User: The target is a DUF1016-containing protein from Bacillota, possibly a single domain of it.

Target sequence: MLMNNNEYLDLVQTIKQEIQQAQYKATLSVNKELIMLYYNIGKIINEHKSWGNKFIENLAADIKLSFPNAKGYSVRNLKYMSKFASTYPDEQFVQTVSAQIPWSHNVAILDKVKGEKQREWYIRKTAENGWSHNVLIHQIESGLYERQAIADKISNFEIKNKK

Starting minibinder: SLHEIALREFKKGNNPFLLQVLFGIDDPLEAAKLVAFIHKRIKSKESKKILIALFFWAVSDVGAEEYDKAEDYLMKHGVKLVQ

Structure prediction before any mutation:
């Protein structure tokens, strides 16, 4: 069966799309690896909470013995991993939404944002606008989500009443 | 120098090596200086995104004050942190 020029060009376009998608996934994969690692550690911690308060302290010490040059596994950060996993029970949400931004930004959102819709909104706005950690915190503390909801209602009212 | 070795290995795609170098730097500001050094000497937007993600990994467990100093340094040196 012979392939004509149009079939070849379609094949080339398909291959180009595959290359572009793989390149995009490769640039995201480093942050996603970290976010998913911390999510999985948090799930493990949450599955063993009956082991008491010293479990996280012992785990931090044992990780440091095994990986003395690695960073990220303090008692404080392990507690954030636990909170992260309990806050976001849907792994698909973490893979596709939380993984768009750095861990430090996710931590700020855990600390300062209580609503599920608000957390997703701030994650997406951070990624869209390239907010620094300081800018993200300022936007949360100024109530941007709530102010944007009010501004959207005013804009829609103005559009609806224009002639 | 360590900066030049880190740059060479990062250009080869050796992300685990750069992550280990960044882990070995205790001061987040000094890690930011290495990241700025590399960022200035590469052109690929994709490589810059990878570099920045490795930085965020290396400083994922620092206090907010130290984190913000390092982030400010990078921004002042033309590094866009979230794309």
């Amino acid at each position: 069966m012979l392939m004509n020029n149009n079939e070849y060009l379609d094949l080339v376009q398909t291959i180009k799309q595959e290359i572009q998608q793989a390149q995009y996934k490769a640039t995201l994969s480093v942050n996603k690896e970290l976010i998913m690692l911390y999510y999985n550690i948090g799930k493990i911690i949450n599955e063993h909470k009956s082991w008491g308060n010293k479990f996280i302290e012992n785990l931090a010490a044992d990780i440091k013995l095994s990986f003395p040059n690695a960073k990220g596994y303090s008692v404080r950060n392990l507690k954030y991993m636990s909170k992260f996993a309990s806050t976001y029970p849907d792994e698909q949400f973490v893979q596709t939404v939380s993984a768009q931004i750095p861990w430090s930004h996710n931590v700020a959102i855990l600390d300062k944002v209580k609503g599920e819709k608000q957390r997703e909104w701030y994650i997406r706005k951070t990624a869209e606008n390239g907010w620094s950690h300081n800018v993200l915190i300022h936007q949360i503390e100024s109530g941007l989500y709530e102010r944007q909801a009010i501004a959207d209602k005013i804009s829609n009212f103005e559009i609806k009443n224009k002639k | 120098s360590l900066h030049e070795i880190a740059l060479r290995e990062f250009k080869k795609g050796n992300n685990p090596f750069l992550l280990q170098v960044l882990f070995g730097i205790d001061d987040p500001l000094e890690a930011a200086k290495l990241v700025a050094f590399i960022h200035k000497r590469i052109k690929s937007k994709e490589s810059k995104k990878i570099l920045i993600a490795l930085f965020f990994w290396a400083v994922s467990d620092v206090g907010a004050e130290e984190y913000d100093k390092a982030e400010d340094y990078l921004m002042k040196h033309g590094v866009k942190l979230v794309q």

Expert: Every structure and binding effect here is a model's prediction, with no experiment behind it.

User: The first step is G24A, I25E and D61M. Binder G24 has no steady contact, I25 makes a backbone hydrogen bond to target K71, and D61 hydrogen-bonds to Y73 and S74 while touching G72 and N77. Is complex formation favoured or disfavoured?

Expert: Strongly disfavoured in the prediction, with no reliable pose. Methionine cannot replace aspartate's hydrogen bonds to that target loop, a plausible cause, though three substitutions arrive together. The starting sequence remains the working design.

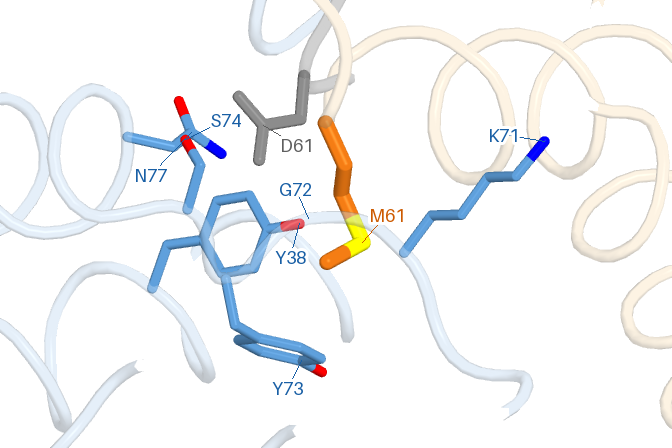
D61M overlaid on the earlier pose near target K71 to S74, with the old side chain gray, the new one orange and target residues blue. These views use one predicted model apiece and draw its polar contacts as dashes; the discussion ignores those that don't recur across predictions.

User: Is it true that G24W alone, at that contact-free glycine, would leave binding unaffected?

Expert: Yes, predicted binding is essentially unchanged. The tryptophan only grazes target N69, so there seems to be room but little to grip. It is not kept.

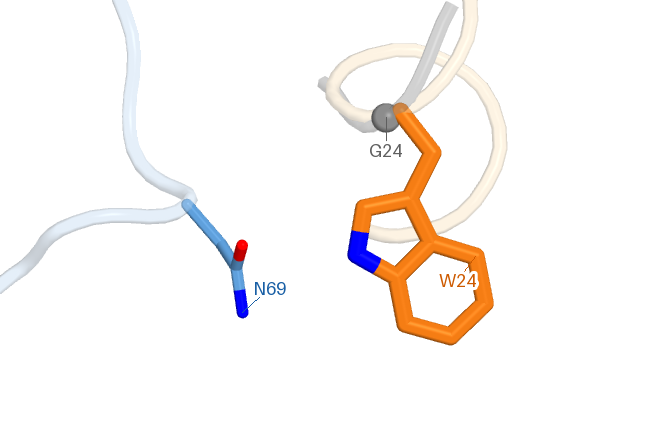
G24W beside target N69.

User: Binder F56 rests on target P102, M75 rests on S132, and K80 has no steady partner. Would F56Q, M75L and K80N hurt how the binder sticks?

Expert: No, they are predicted to help, and all join the working design. Q56 still meets P102, L75 only brushes S132, and N80 hydrogen-bonds to the target's G130 backbone. Binder S60 and D61 gain backbone bonds, while Y67 loses its bond to target S104 but reaches H105. Asparagine's short amide may suit the G130 loop, though its contribution isn't isolated.

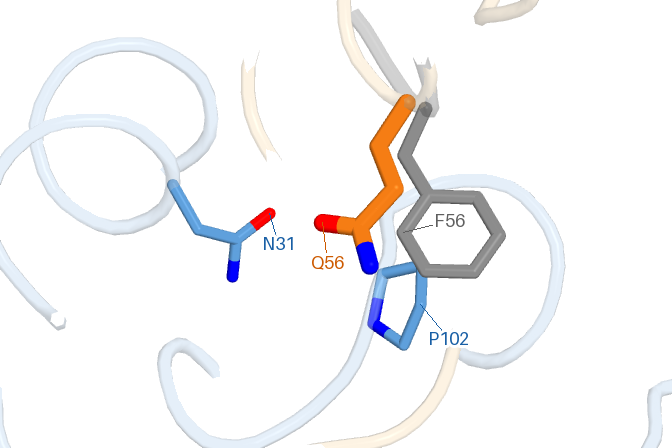
F56Q with target N31 and P102.

User: Binder F23 lies against target A70 and K71, with a backbone bond to K71, while I52 makes no steady contact. Do F23M and I52V disrupt association?

Expert: No, the model says association is promoted, so both carry forward. M23 keeps the backbone bond but loses the packing, and V52 still has no partner. The contacts don't explain the gain.

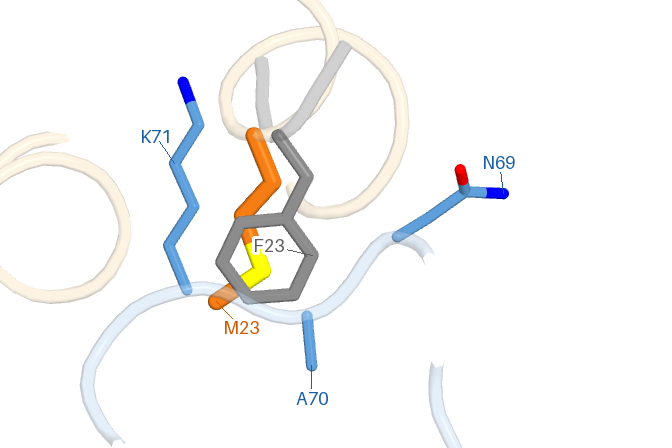
F23M with target N69, A70 and K71.

User: Binder A53 sits against target V30. Does the A53G variant bind less well than the working design?

Expert: No, it is predicted to bind better, and is adopted. G53 only skims V30 and N31, but binder I50 now reaches V30 and W57 reaches L37. Removing the methyl group may let this helix settle closer to the target.

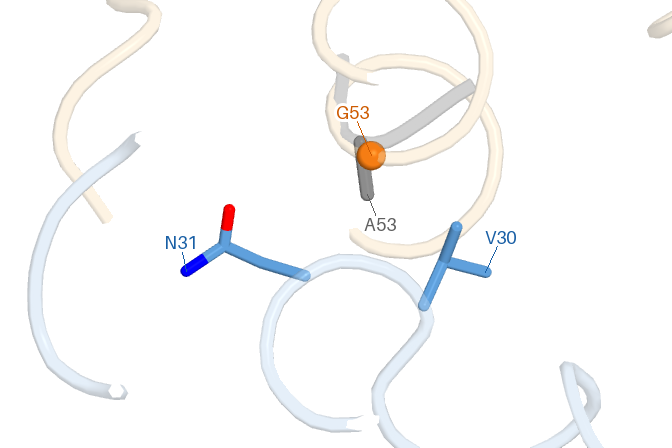
A53G opposite target V30 and N31.

User: Next come E46Q, W57I and E71N. Binder E46 grazes target L28, W57 contacts A22, Q23, V30, L34 and L37, and E71 touches S132 and bonds to the H133 backbone. Do they favour or disfavour the complex?

Expert: They heavily disfavour it in the model, which finds no dependable pose, so none is kept. Isoleucine is probably too small for the largely hydrophobic patch that tryptophan spans, although the other substitutions could share the blame.

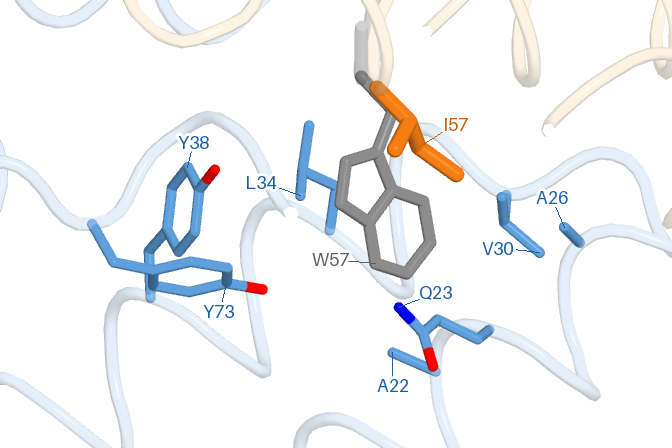
W57I among target A22, Q23, V30 and L34.

User: Binder G53 skims target V30 and N31, Y67 lies on S104, H105 and H133, and V82 contacts P102, H105, T126 and G130. Is it true that G53A, Y67Q and V82L would leave binding unaffected?

Expert: No, predicted binding drops sharply, no pose is trustworthy, and the set is discarded. Earlier designs accommodate A53, so suspicion falls on losing the aromatic ring at 67 or crowding the site around 82.

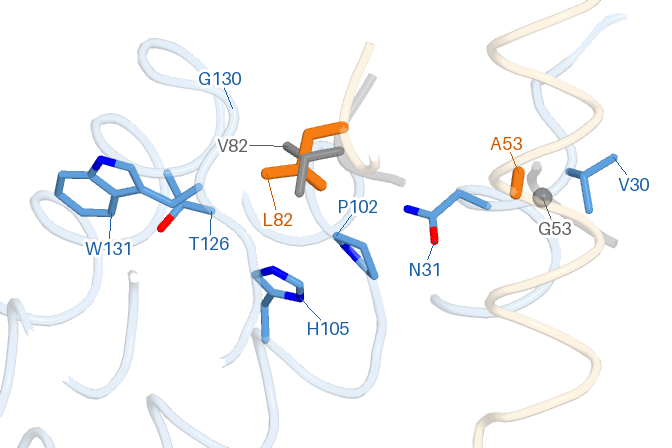
V82L and G53A with target V30, N31, P102, H105, T126 and G130.

User: Binder I50 and L54 both lean on target V30, and A58 just brushes K71. Would I50T, L54I and A58Y hurt binding?

Expert: Yes, they're predicted to hurt badly, and are dropped. I54 holds on to V30, but T50 hardly reaches it. Y58 presses on target K71, and binder I25 loses its bond to that residue. Reduced hydrophobic cover and crowding at K71 may both contribute.

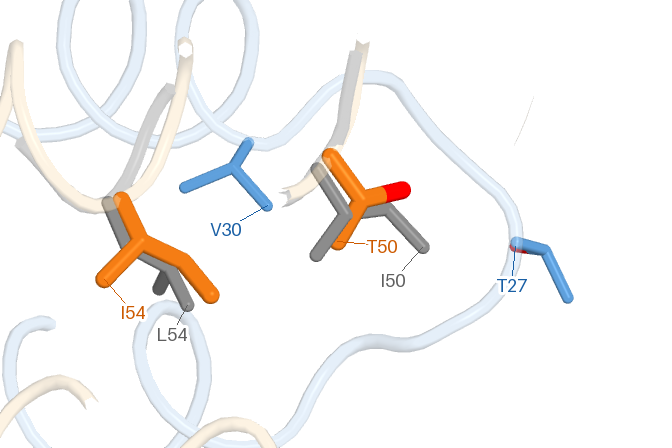
I50T and L54I near target T27 and V30.

User: Binder N15 grazes target A26 and T27, M23 now touches A70 and bonds to K71, and E46 grazes L28. Do N15Y, M23F and E46D disrupt association?

Expert: No, predicted association improves, and this becomes the working design. Y15 has no steady contact, F23 covers target N69 to K71, and D46 and I50 settle against L28. Binder S60 adds a backbone bond to W103. The broader packing may help, but an earlier step improves while removing F23, so phenylalanine cannot simply take the credit.

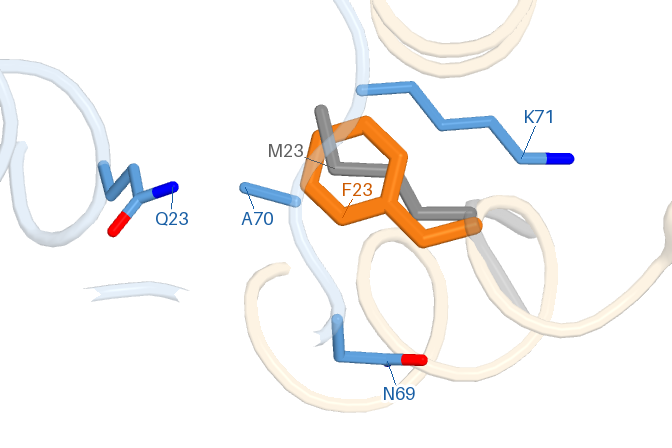
M23F with target Q23, N69, A70 and K71.

User: Binder D26 forms a salt bridge with target K71, and binder E71 touches S132 and bonds to the H133 backbone. Does the variant with D26S and E71H bind less well?

Expert: Yes, far less well by prediction, so it is set aside. S26 loses the salt bridge, and H71 keeps only the S132 contact. Binder S60 and N80 also lose their bonds to W103 and G130. Both carboxylates probably help anchor the binder, but their effects aren't separated.

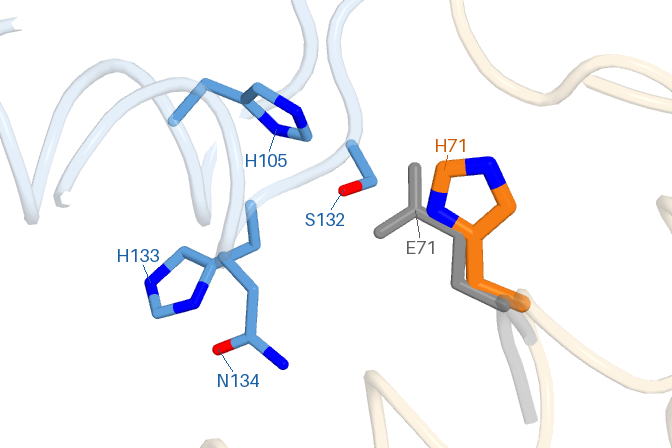
E71H beside target H105, S132, H133 and N134.

User: Binder I25 bonds to target K71 through its backbone, N80 bonds to G130, and V82 nestles among P102, H105, T126 and G130. Is complex formation favoured by I25P, N80L and V82T?

Expert: No, it is strongly disfavoured in the model, and none is retained. P25 preserves the backbone bond, but L80 loses contact. T82 gains a bond to the G130 backbone and loses T126. Swapping polar and nonpolar character at 80 and 82 may suit neither site, and proline could also strain its loop.

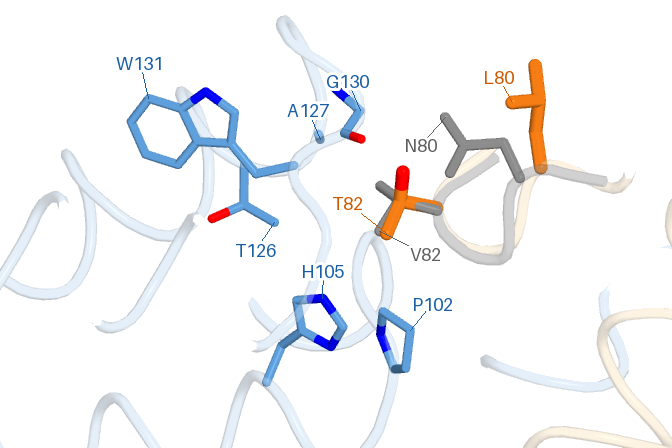
V82T and N80L around target P102, H105, T126 and G130.

User: Binder A58 and L81 only lightly touch target K71 and P102, respectively. Is it true that A58Q and L81E would leave binding unaffected?

Expert: No, a large drop is predicted, so the working design stands. E81 makes no steady contact, Q58 pushes against K71, and binder W57 loses target A22 and Q23. The bond from I25 to K71 disappears, as it does with Y58, suggesting that larger residues at 58 crowd this loop, though neither appears alone.

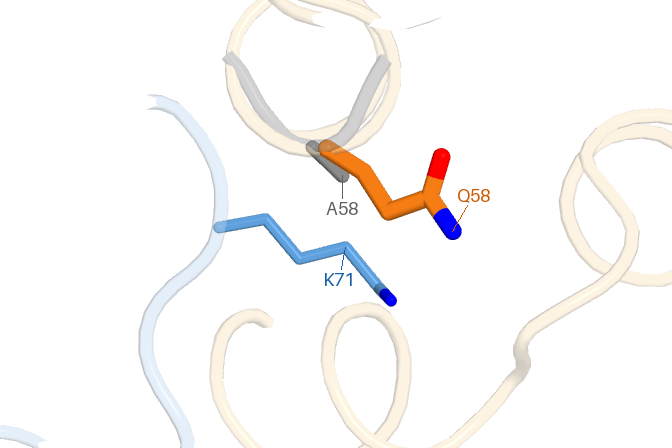
A58Q next to target K71.

User: By now binder L54 is only just in contact with target V30. Would L54S hurt binding?

Expert: Yes, it's predicted to hurt, and leucine stays. S54 still grazes V30, but binder D46 and I50 come away from target L28. Leucine may support the helix's position more than its light contact suggests.

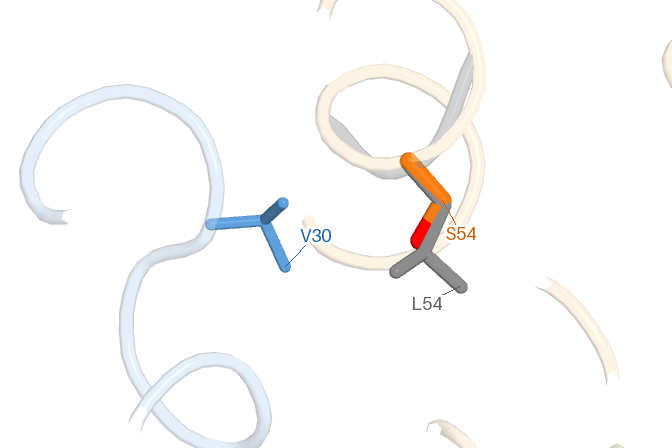
L54S beside target V30.

User: Binder Q56 rests on target P102, S60 hydrogen-bonds to Y38, N77 and W103, and E71 bonds to the H133 backbone. Do Q56F, S60Q and E71L disrupt association?

Expert: Yes, severely in the prediction, with no credible pose, so they are not adopted. The starting design accommodates F56, making it the less likely cause. Glutamine may not fit serine's space between Y38 and W103, and leucine's side chain cannot hydrogen-bond to H133.

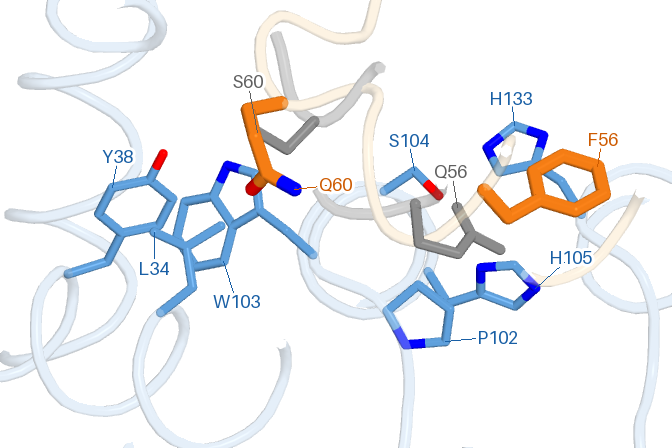
S60Q and Q56F with target L34, Y38, P102 and W103.

User: Binder P16 brushes target Q23, and D61 hydrogen-bonds to Y73 and S74. Does the variant with P16N and D61S bind less well?

Expert: Yes, it is expected to bind much less well, and is not kept. N16 has no steady contact, while S61 still touches target G72 and N77 but loses the hydrogen bonds. Like methionine, serine seems unable to stand in for the carboxylate, though losing the proline may also matter.

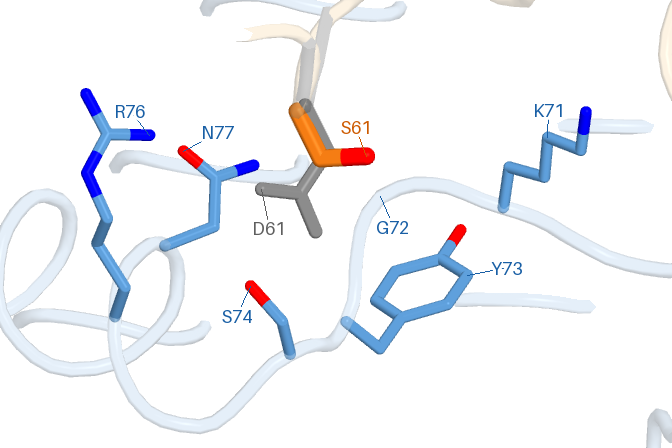
D61S against target K71 to S74, R76 and N77.

User: Which design comes out best overall?

Expert: The one carrying N15Y, E46D, I52V, A53G, F56Q, M75L and K80N, with F23 restored. It is predicted to bind far better than the start, with a confidently modelled interface.

Final sequence: SLHEIALREFKKGNYPFLLQVLFGIDDPLEAAKLVAFIHKRIKSKDSKKILVGLFQWAVSDVGAEEYDKAEDYLLKHGVNLVQ

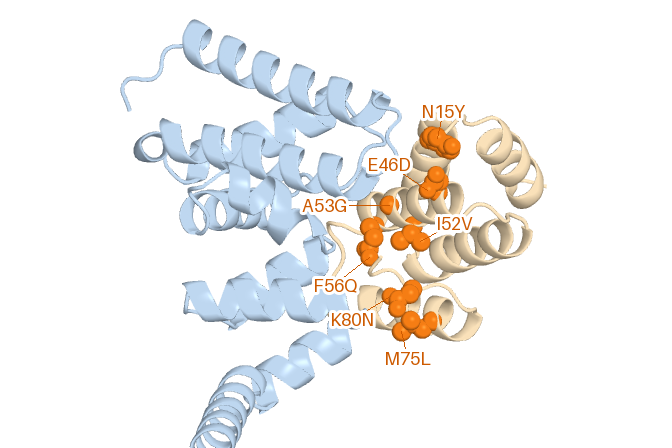
The whole final complex, with the target pale blue, the binder pale orange and side chains that differ from the start as orange spheres.

User: What does this target want from a binder?

Expert: The predictions favor a large aromatic at binder position 57 over target V30 and L34, glycine at 53, and hydrophobic support from I50 and L54. Along the target's N69 to S74 loop, they favor backbone bonds from binder 23 and 25, an aspartate at 26 to pair with K71, and another at 61 to accept hydrogen bonds. A small, polar S60 fits between target Y38 and W103.

Around target H105 and the stretch from G130 to N134, they favor the binder's aromatic Y67, hydrogen bonds from D68, E71 and N80, and a compact, nonpolar V82.

They argue against shrinking W57, enlarging A58 or S60, placing serine at 54, and removing the carboxylates at 26, 61 and 71. Only A53G, L54S and the neutral G24W appear alone, so the other preferences are inferred from contacts and grouped substitutions.